# Changing a RecX minibinder, round by round

The target is the regulatory protein RecX from Azospirillum.

Target sequence: MTEAVEDCRRKFADLVKLNGISSKYIERDTERRILEDGVVRCGLTLEEARGVMRCVADDYDLVFESETDRRIRQVLDKHAGKKGKIGKKQFNQTASILRDFSNDSISEEEARRHIKRIMTDNGWQPKRAGLIPTKRWYRKIET

Starting binder sequence: MSEEEKREFYIRTFRRVAEEVDSEEVREVRREFERVVRSGRASARVAKAFLRRLLRIVLRIILQ

Structure prediction before any mutation:
Amino acid sequence: MTEAVEDCRRKFADLVKLNGISSKYIERDTERRILEDGVVRCGLTLEEARGVMRCVADDYDLVFESETDRRIRQVLDKHAGKKGKIGKKQFNQTASILRDFSNDSISEEEARRHIKRIMTDNGWQPKRAGLIPTKRWYRKIET
Amino acid sequence: MSEEEKREFYIRTFRRVAEEVDSEEVREVRREFERVVRSGRASARVAKAFLRRLLRIVLRIILQ
């Protein structure tokens, strides 16, 4: 039993490593599929699968979109304050943080789309910017 | 593993995972699953599909 469980943990760890070969940035849907396979194919409990995946991520410097999203939400929450508005400069700084955290594995346009999605999901609004203040800088970001 | 062993594994695992989260979405999938099991229609393939469906719901909630 213990040897069989250890074989399952090793097999699952290899699965996680293989998914990190093409990109160290693991999208949310990929994380879900990996965890599903850990439980369904490898016979791990959900807690075991999450633990093994964390260990592999730490060893191989993998970055998960779910974790990045959580950190970015915290940064945006701080910027939004009570008014719930985020300025262009704050938005650009947050995009830079996201790209740095991902080791530049995602494009600047992808990072901007991601932050806009997070803002939309949390009800945060852009501030107007420019000499003639508009929200064009934000509206042009395609999501 | 034999097909019956796989079936038993998926059913047991489904029930374990369903306890991770208390939500109406999980309860509805569990009710549907248990009806299928009681009626004798839960093959290994069917039980596996239910388990994957449950995991998508639970993981969406847990990994928010």

All structures here are computed, and each verdict on binding is a prediction drawn from the modelled interface rather than a measurement.

## Round 1: L51F

Leu51, on the binder's third helix, rests against target Val40. With phenylalanine there, the design ranks far lower than the starting binder, which remains the reference, the design to beat. No reliable bound arrangement emerges, perhaps because the rigid ring is too bulky for this spot.

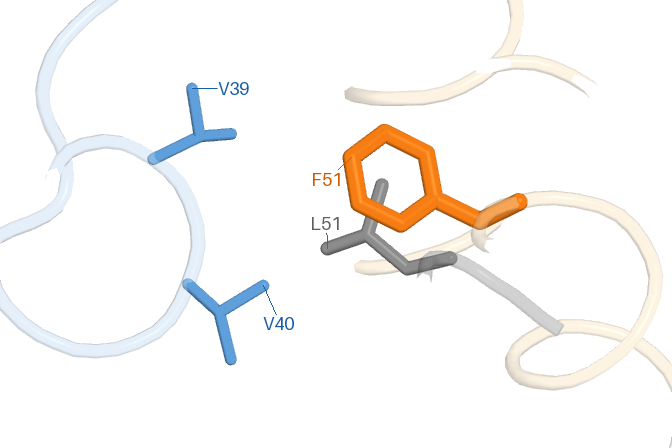
L51F, with the old side chain in gray, the new one in orange, and target Val39 and Val40 in blue. Throughout, dashed lines are the polar contacts of just the one model drawn; some don't hold up in repeat predictions, and the text doesn't count them.

## Round 2: K6L

Lys6, on the binder's first helix, has no lasting contact with the target. Leucine is predicted to be helpful, and this variant becomes the reference. Leu6 makes no lasting contact either, although binder Glu20 now meets target Leu46. The benefit may be indirect, since leucine favors helices and could steady the fold.

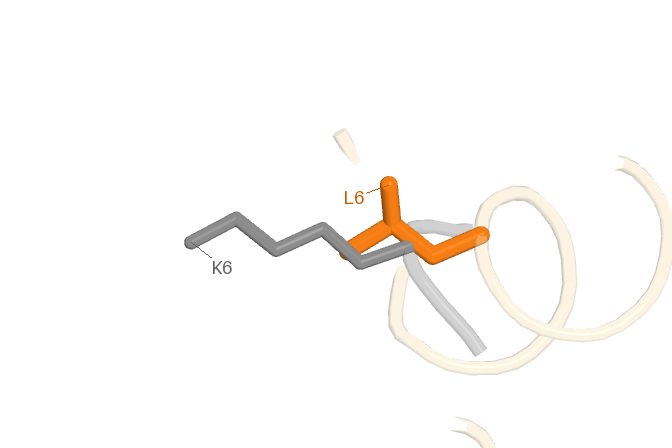
K6L, with no target residue near enough to draw.

## Round 3: L51N

Binder Leu51, which lies against target Val40, becomes asparagine. The result is expected to be a much weaker binder and is set aside. Asn51 only grazes Val40, which binder Tyr10 now touches, and binder Glu20 leaves target Leu46. A short polar amide probably cannot cover valine's hydrophobic surface as leucine does.

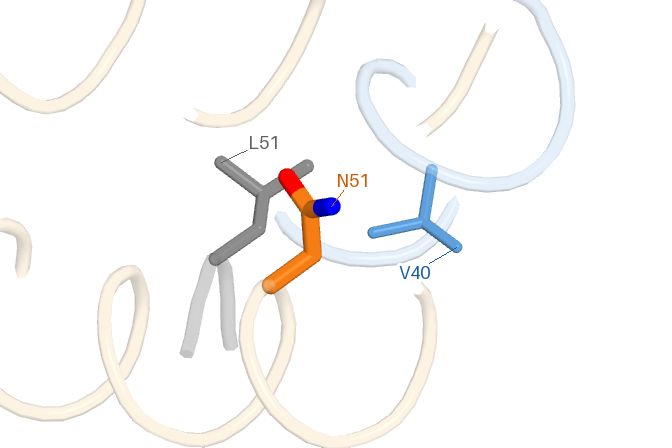
L51N beside target Val40.

## Round 4: F9Y/E20Q/R52A/L59V

In the reference, binder Phe9 touches target Gly43, binder Glu20 touches target Leu46, and binder Arg52 leans on target Val40. Binder Leu59 sits among target Arg32, Leu35 and Leu46. Together the four changes rank far lower, and none is kept.

Tyr9 hydrogen-bonds to the backbone of target Val39, and Gln20 still meets Leu46. Ala52 has no stable contact, while Val59 keeps Arg32 and Leu35 but loses Leu46. Elsewhere, binder Ile62 and Leu63 reach target Arg50 and Ser66 respectively, and binder Lys48 leaves Val40. Thinner coverage of Val40 and Leu46 may be the cost, but no single change can be blamed.

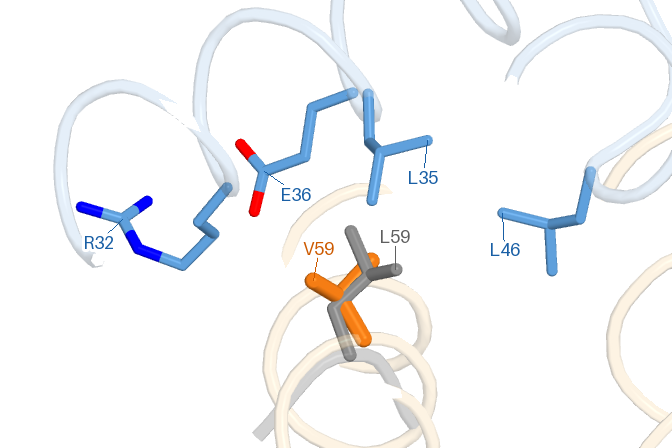
L59V among target Arg32, Leu35, Glu36 and Leu46.

## Round 5: R52V

Valine replaces binder Arg52, a third-helix residue lying against target Val40. The change is predicted to be harmless but no help, so the reference stands. Val52 hardly reaches Val40, suggesting that this contact contributes little.

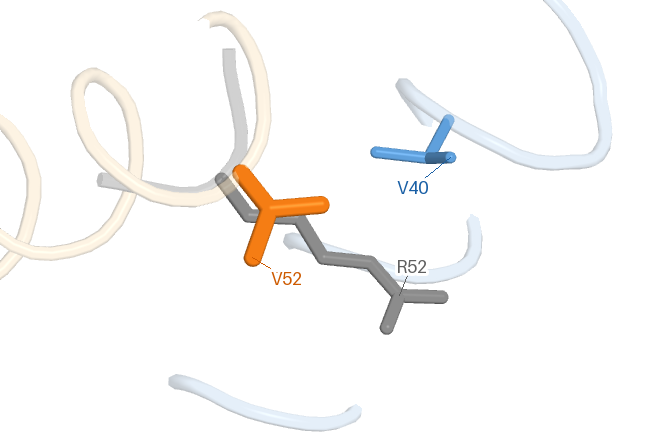
R52V near target Val40.

## Round 6: L63N

At the end of the third helix, binder Leu63 lies against target Glu31 and forms a backbone hydrogen bond with target Arg28. Asparagine underperforms badly in silico and is dropped. The model finds no dependable placement for the variant. Since asparagine offers the same backbone, the loss of leucine's hydrophobic side chain is the likelier cause.

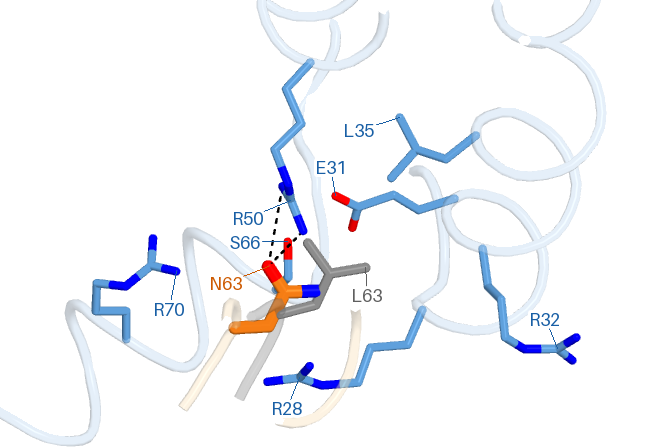
L63N with surrounding target residues, including Arg28, Glu31, Leu35 and Ser66.

## Round 7: E20I

Glu20, on the binder's first helix and touching target Leu46, becomes isoleucine. This is predicted to be very harmful, and glutamate stays. The bound arrangement is too uncertain for contacts to explain the result. Despite its hydrophobic neighbor, the position may need a polar side chain.

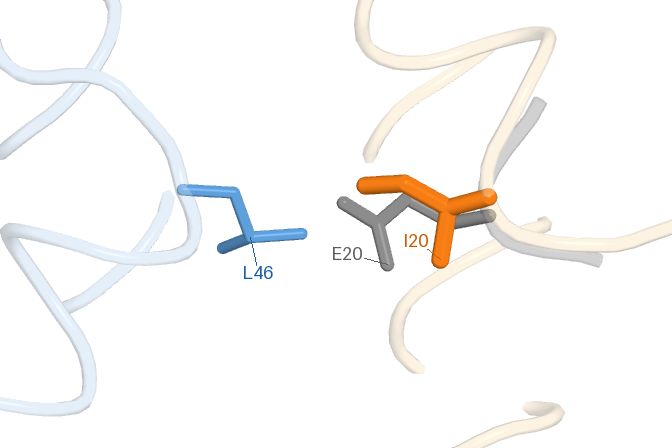
E20I next to target Leu46.

## Round 8: L55R

Binder Leu55, midway along the third helix, presses on target Glu36 and Val39. The arginine variant ranks far lower and is discarded. No convincing complex is modelled. Arginine could in principle pair with Glu36, but crowding a long, charged side chain against Val39 probably costs more than that would return.

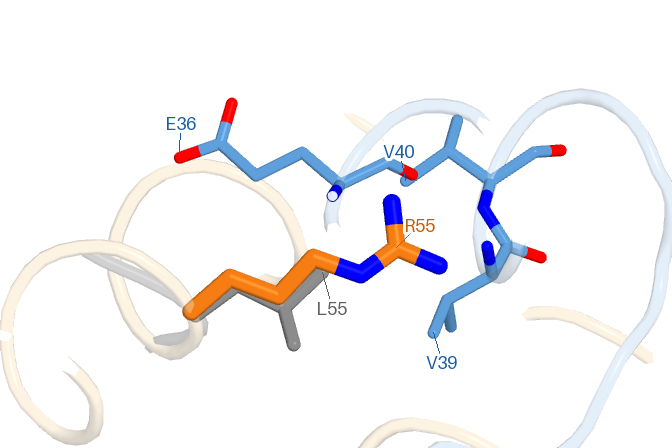
L55R laid onto the earlier design's pose, with target Glu36, Val39 and Val40.

## Round 9: L55V

The same binder Leu55, against target Glu36 and Val39, now becomes valine. This design is expected to be a stronger binder and takes over as the reference, carrying K6L with it.

Val55 keeps both contacts and adds target Leu46. On the binder's first helix, Phe9 reaches target Cys42, Thr13 meets target Gly43, and Arg16 hydrogen-bonds to that glycine's backbone. Binder Arg56 also no longer sits close to the like charge of target Arg32. The smaller hydrophobic side chain may let the helices settle more favorably in this version of the binder.

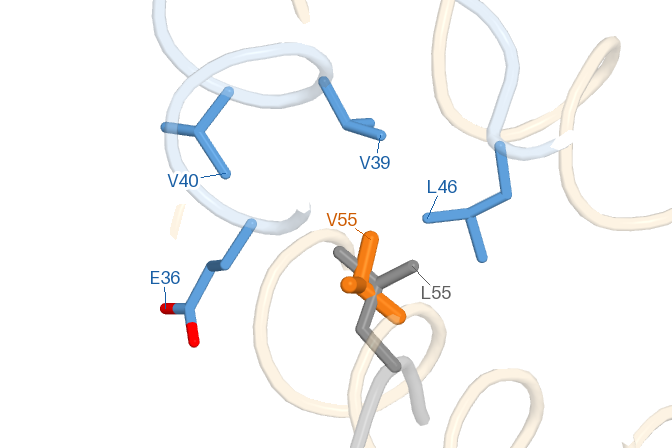
L55V with target Glu36, Val39, Val40 and Leu46.

## Round 10: V58A

Val58, on the binder's third helix, touches target Leu46. Trimming it to alanine leaves the ranking about level, and the reference is unchanged. Ala58 only brushes Leu46 and binder Val55 loses it, but binder Val17 now reaches it, while binder Arg56 meets target Glu36. These gains and losses plausibly cancel.

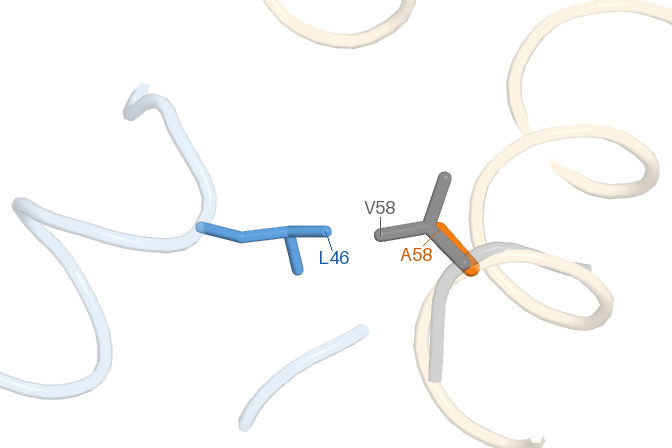
V58A beside target Leu46.

## Round 11: R52L

In the current reference, binder Arg52 forms a salt bridge with target Glu36. Leucine performs about equally in silico and is not adopted here. Leu52 trades the bridge for hydrophobic contact with target Val40. As in round 5, the arginine appears dispensable.

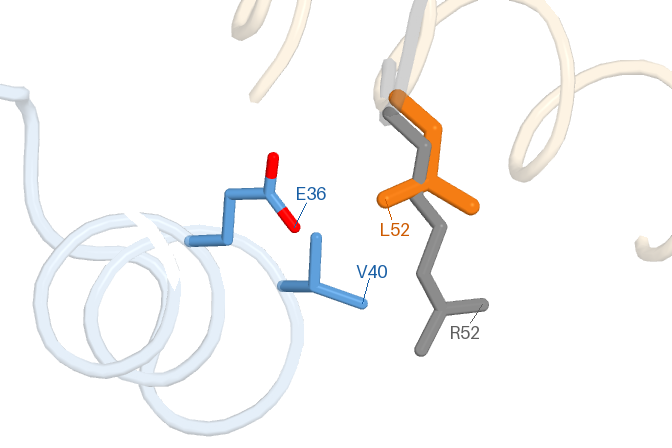
R52L with target Glu36 and Val40.

## Round 12: R52L/V55L/V58A/L59I

All four changes lie on the binder's third helix. Beforehand, Arg52 pairs with target Glu36, and Val55 touches target Glu36, Val39 and Leu46. Val58 meets target Leu46, and Leu59 sits among target Arg32, Leu35 and Leu46. The combination outperforms the reference in silico and replaces it.

Leu55 and Ile59 keep their predecessors' partners, while Leu52 and Ala58 only skim the target. Binder Phe9, Val17 and Leu63 gain contact with target Val40, Leu46 and Leu35 respectively. Binder Lys48 leaves Val40, and binder Arg56 loses a salt bridge with Glu36. Broader hydrophobic packing may outweigh the lost charge pairs.

Two of these changes are neutral alone, and V55L undoes an earlier gain, so their effects may depend on one another. L59I is never tested alone and cannot be given the credit.

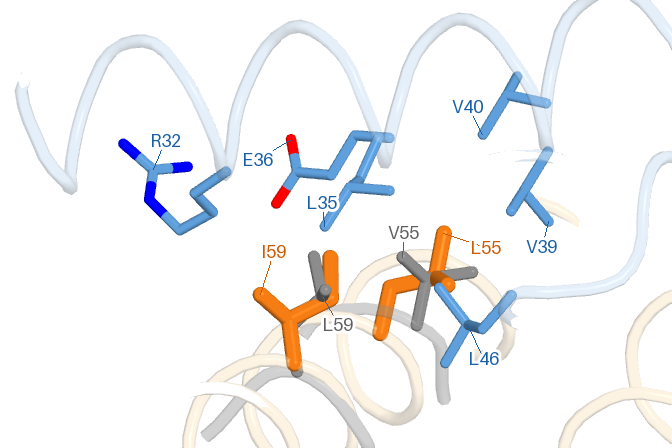
L59I and V55L against target Arg32, Leu35, Glu36, Val39, Val40 and Leu46.

## Round 13: L63R

Binder Leu63 now touches target Glu31, Leu35 and Ser66, and keeps its backbone hydrogen bond with target Arg28. Arginine is predicted to be very harmful, so leucine stays.

Arg63 forms a salt bridge with Glu31, hydrogen-bonds to the Arg28 backbone and still meets Ser66, but it loses Leu35. Binder Phe9, Thr13 and Arg16 also lose their packing against target Cys42, Gly43 and Thr45 respectively. Together with the asparagine result, this suggests that position 63 needs hydrophobic bulk, for which a salt bridge is a poor substitute.

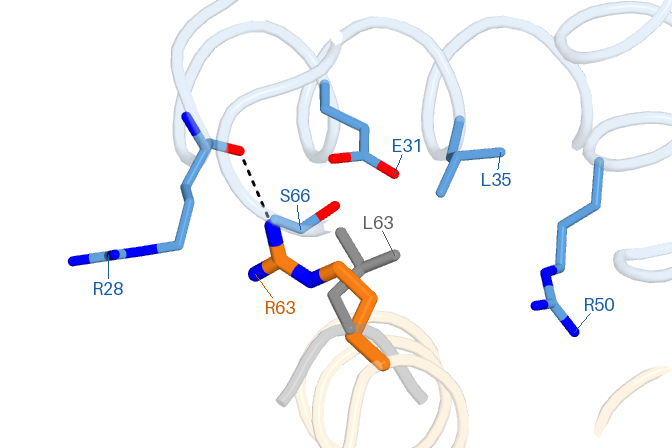
L63R among target Arg28, Glu31, Leu35, Arg50 and Ser66.

## Round 14: L51F

Phenylalanine again replaces binder Leu51, which in this reference covers target Val39 and Val40. The variant ranks lower and is not kept. Phe51 touches only Val40, and binder Phe9 loses target Val40, Cys42 and Gly43, although binder Arg16 gains a hydrogen bond to the backbone of target Leu44. The added ring probably crowds Phe9 out of place.

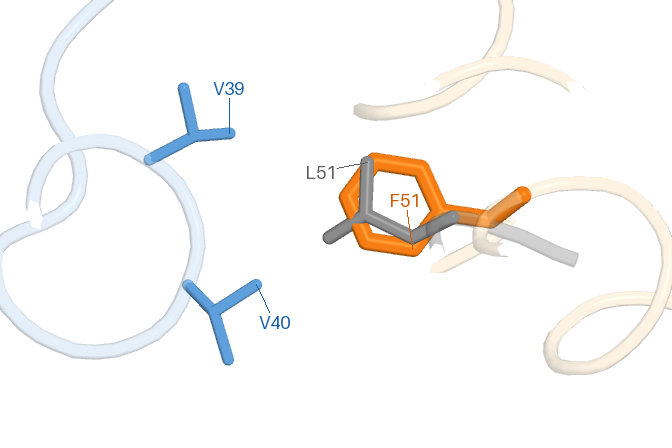
L51F against target Val39 and Val40.

## Round 15: E20D

Binder Glu20 lies against target Thr45 and Leu46 and hydrogen-bonds to the backbone of target Leu46 and Glu47, close to the latter's negative charge. With aspartate, predicted binding is about the same, and the reference holds. Asp20 loses the packing and hydrogen bonds while remaining near Glu47, so the contacts do not explain the tolerance. Given the isoleucine result, polar or acidic character may matter more than reach.

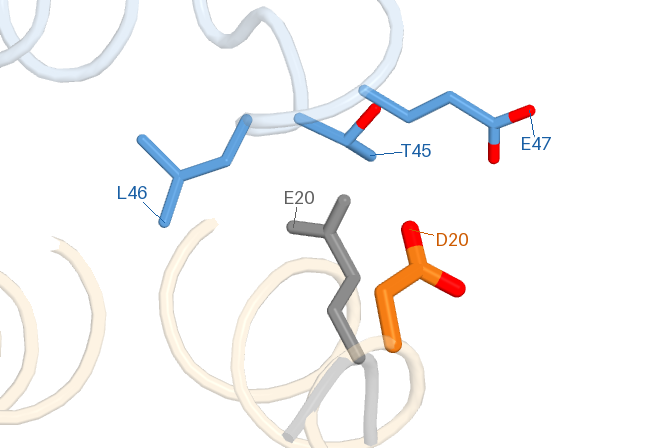
E20D near target Thr45, Leu46 and Glu47.

## Round 16: R16K

Arg16, on the binder's first helix, hydrogen-bonds to the backbone of target Gly43, touches target Thr45 and forms a salt bridge with target Glu48. Lysine is predicted to be harmless, with no gain that would displace the reference. Lys16 keeps the Gly43 and Thr45 contacts but lacks the bridge, which therefore seems to add little.

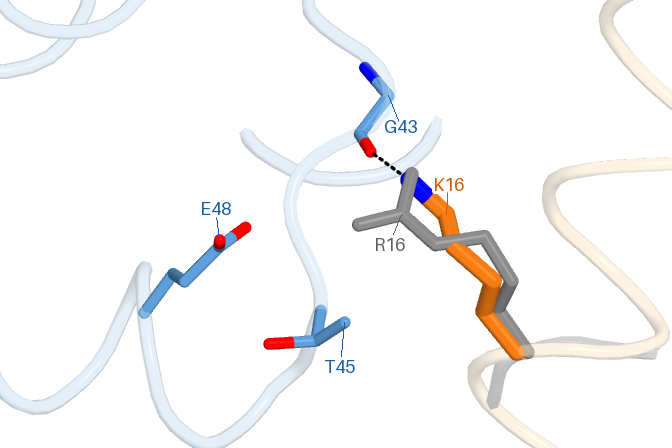
R16K with target Gly43, Thr45 and Glu48.

## What RecX wants from a binder

The best design comes from round 12 and carries K6L/R52L/V58A/L59I, with position 55 back at leucine. It ranks far higher than the start, and its interface is modelled with confidence.

Final binder sequence: MSEEELREFYIRTFRRVAEEVDSEEVREVRREFERVVRSGRASARVAKAFLLRLLRIAIRIILQ

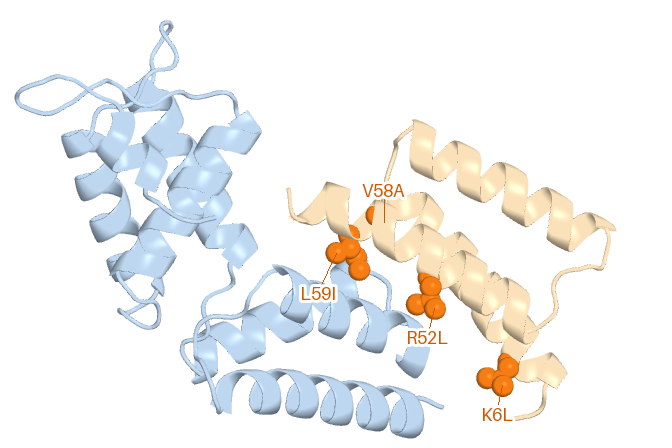
The final complex, with the target in pale blue, the binder in pale orange, and side chains that differ from the start as orange spheres.

The predictions favor a stripe of aliphatic side chains on the binder's third helix, covering target Leu35, Val39, Val40 and Leu46. That means leucine at 51 and 63, leucine or valine at 55 depending on its neighbors, and, in the best combination, isoleucine at 59. Binder Ile62 extends the stripe to target Arg50.

The binder's first helix completes the interface, with Phe9, Thr13 and Val17 lying along the target from Val40 to Leu46. Here the predictions accept arginine or lysine at 16 and glutamate or aspartate at 20, and they prefer leucine to lysine at the noncontacting position 6. On the third helix, position 52 tolerates valine or leucine, and 58 tolerates alanine.

The changes to avoid, according to the predictions, are phenylalanine or asparagine at 51, arginine at 55, asparagine or arginine at 63, and isoleucine at 20. Overall, they favor well-fitted hydrophobic packing over additional salt bridges.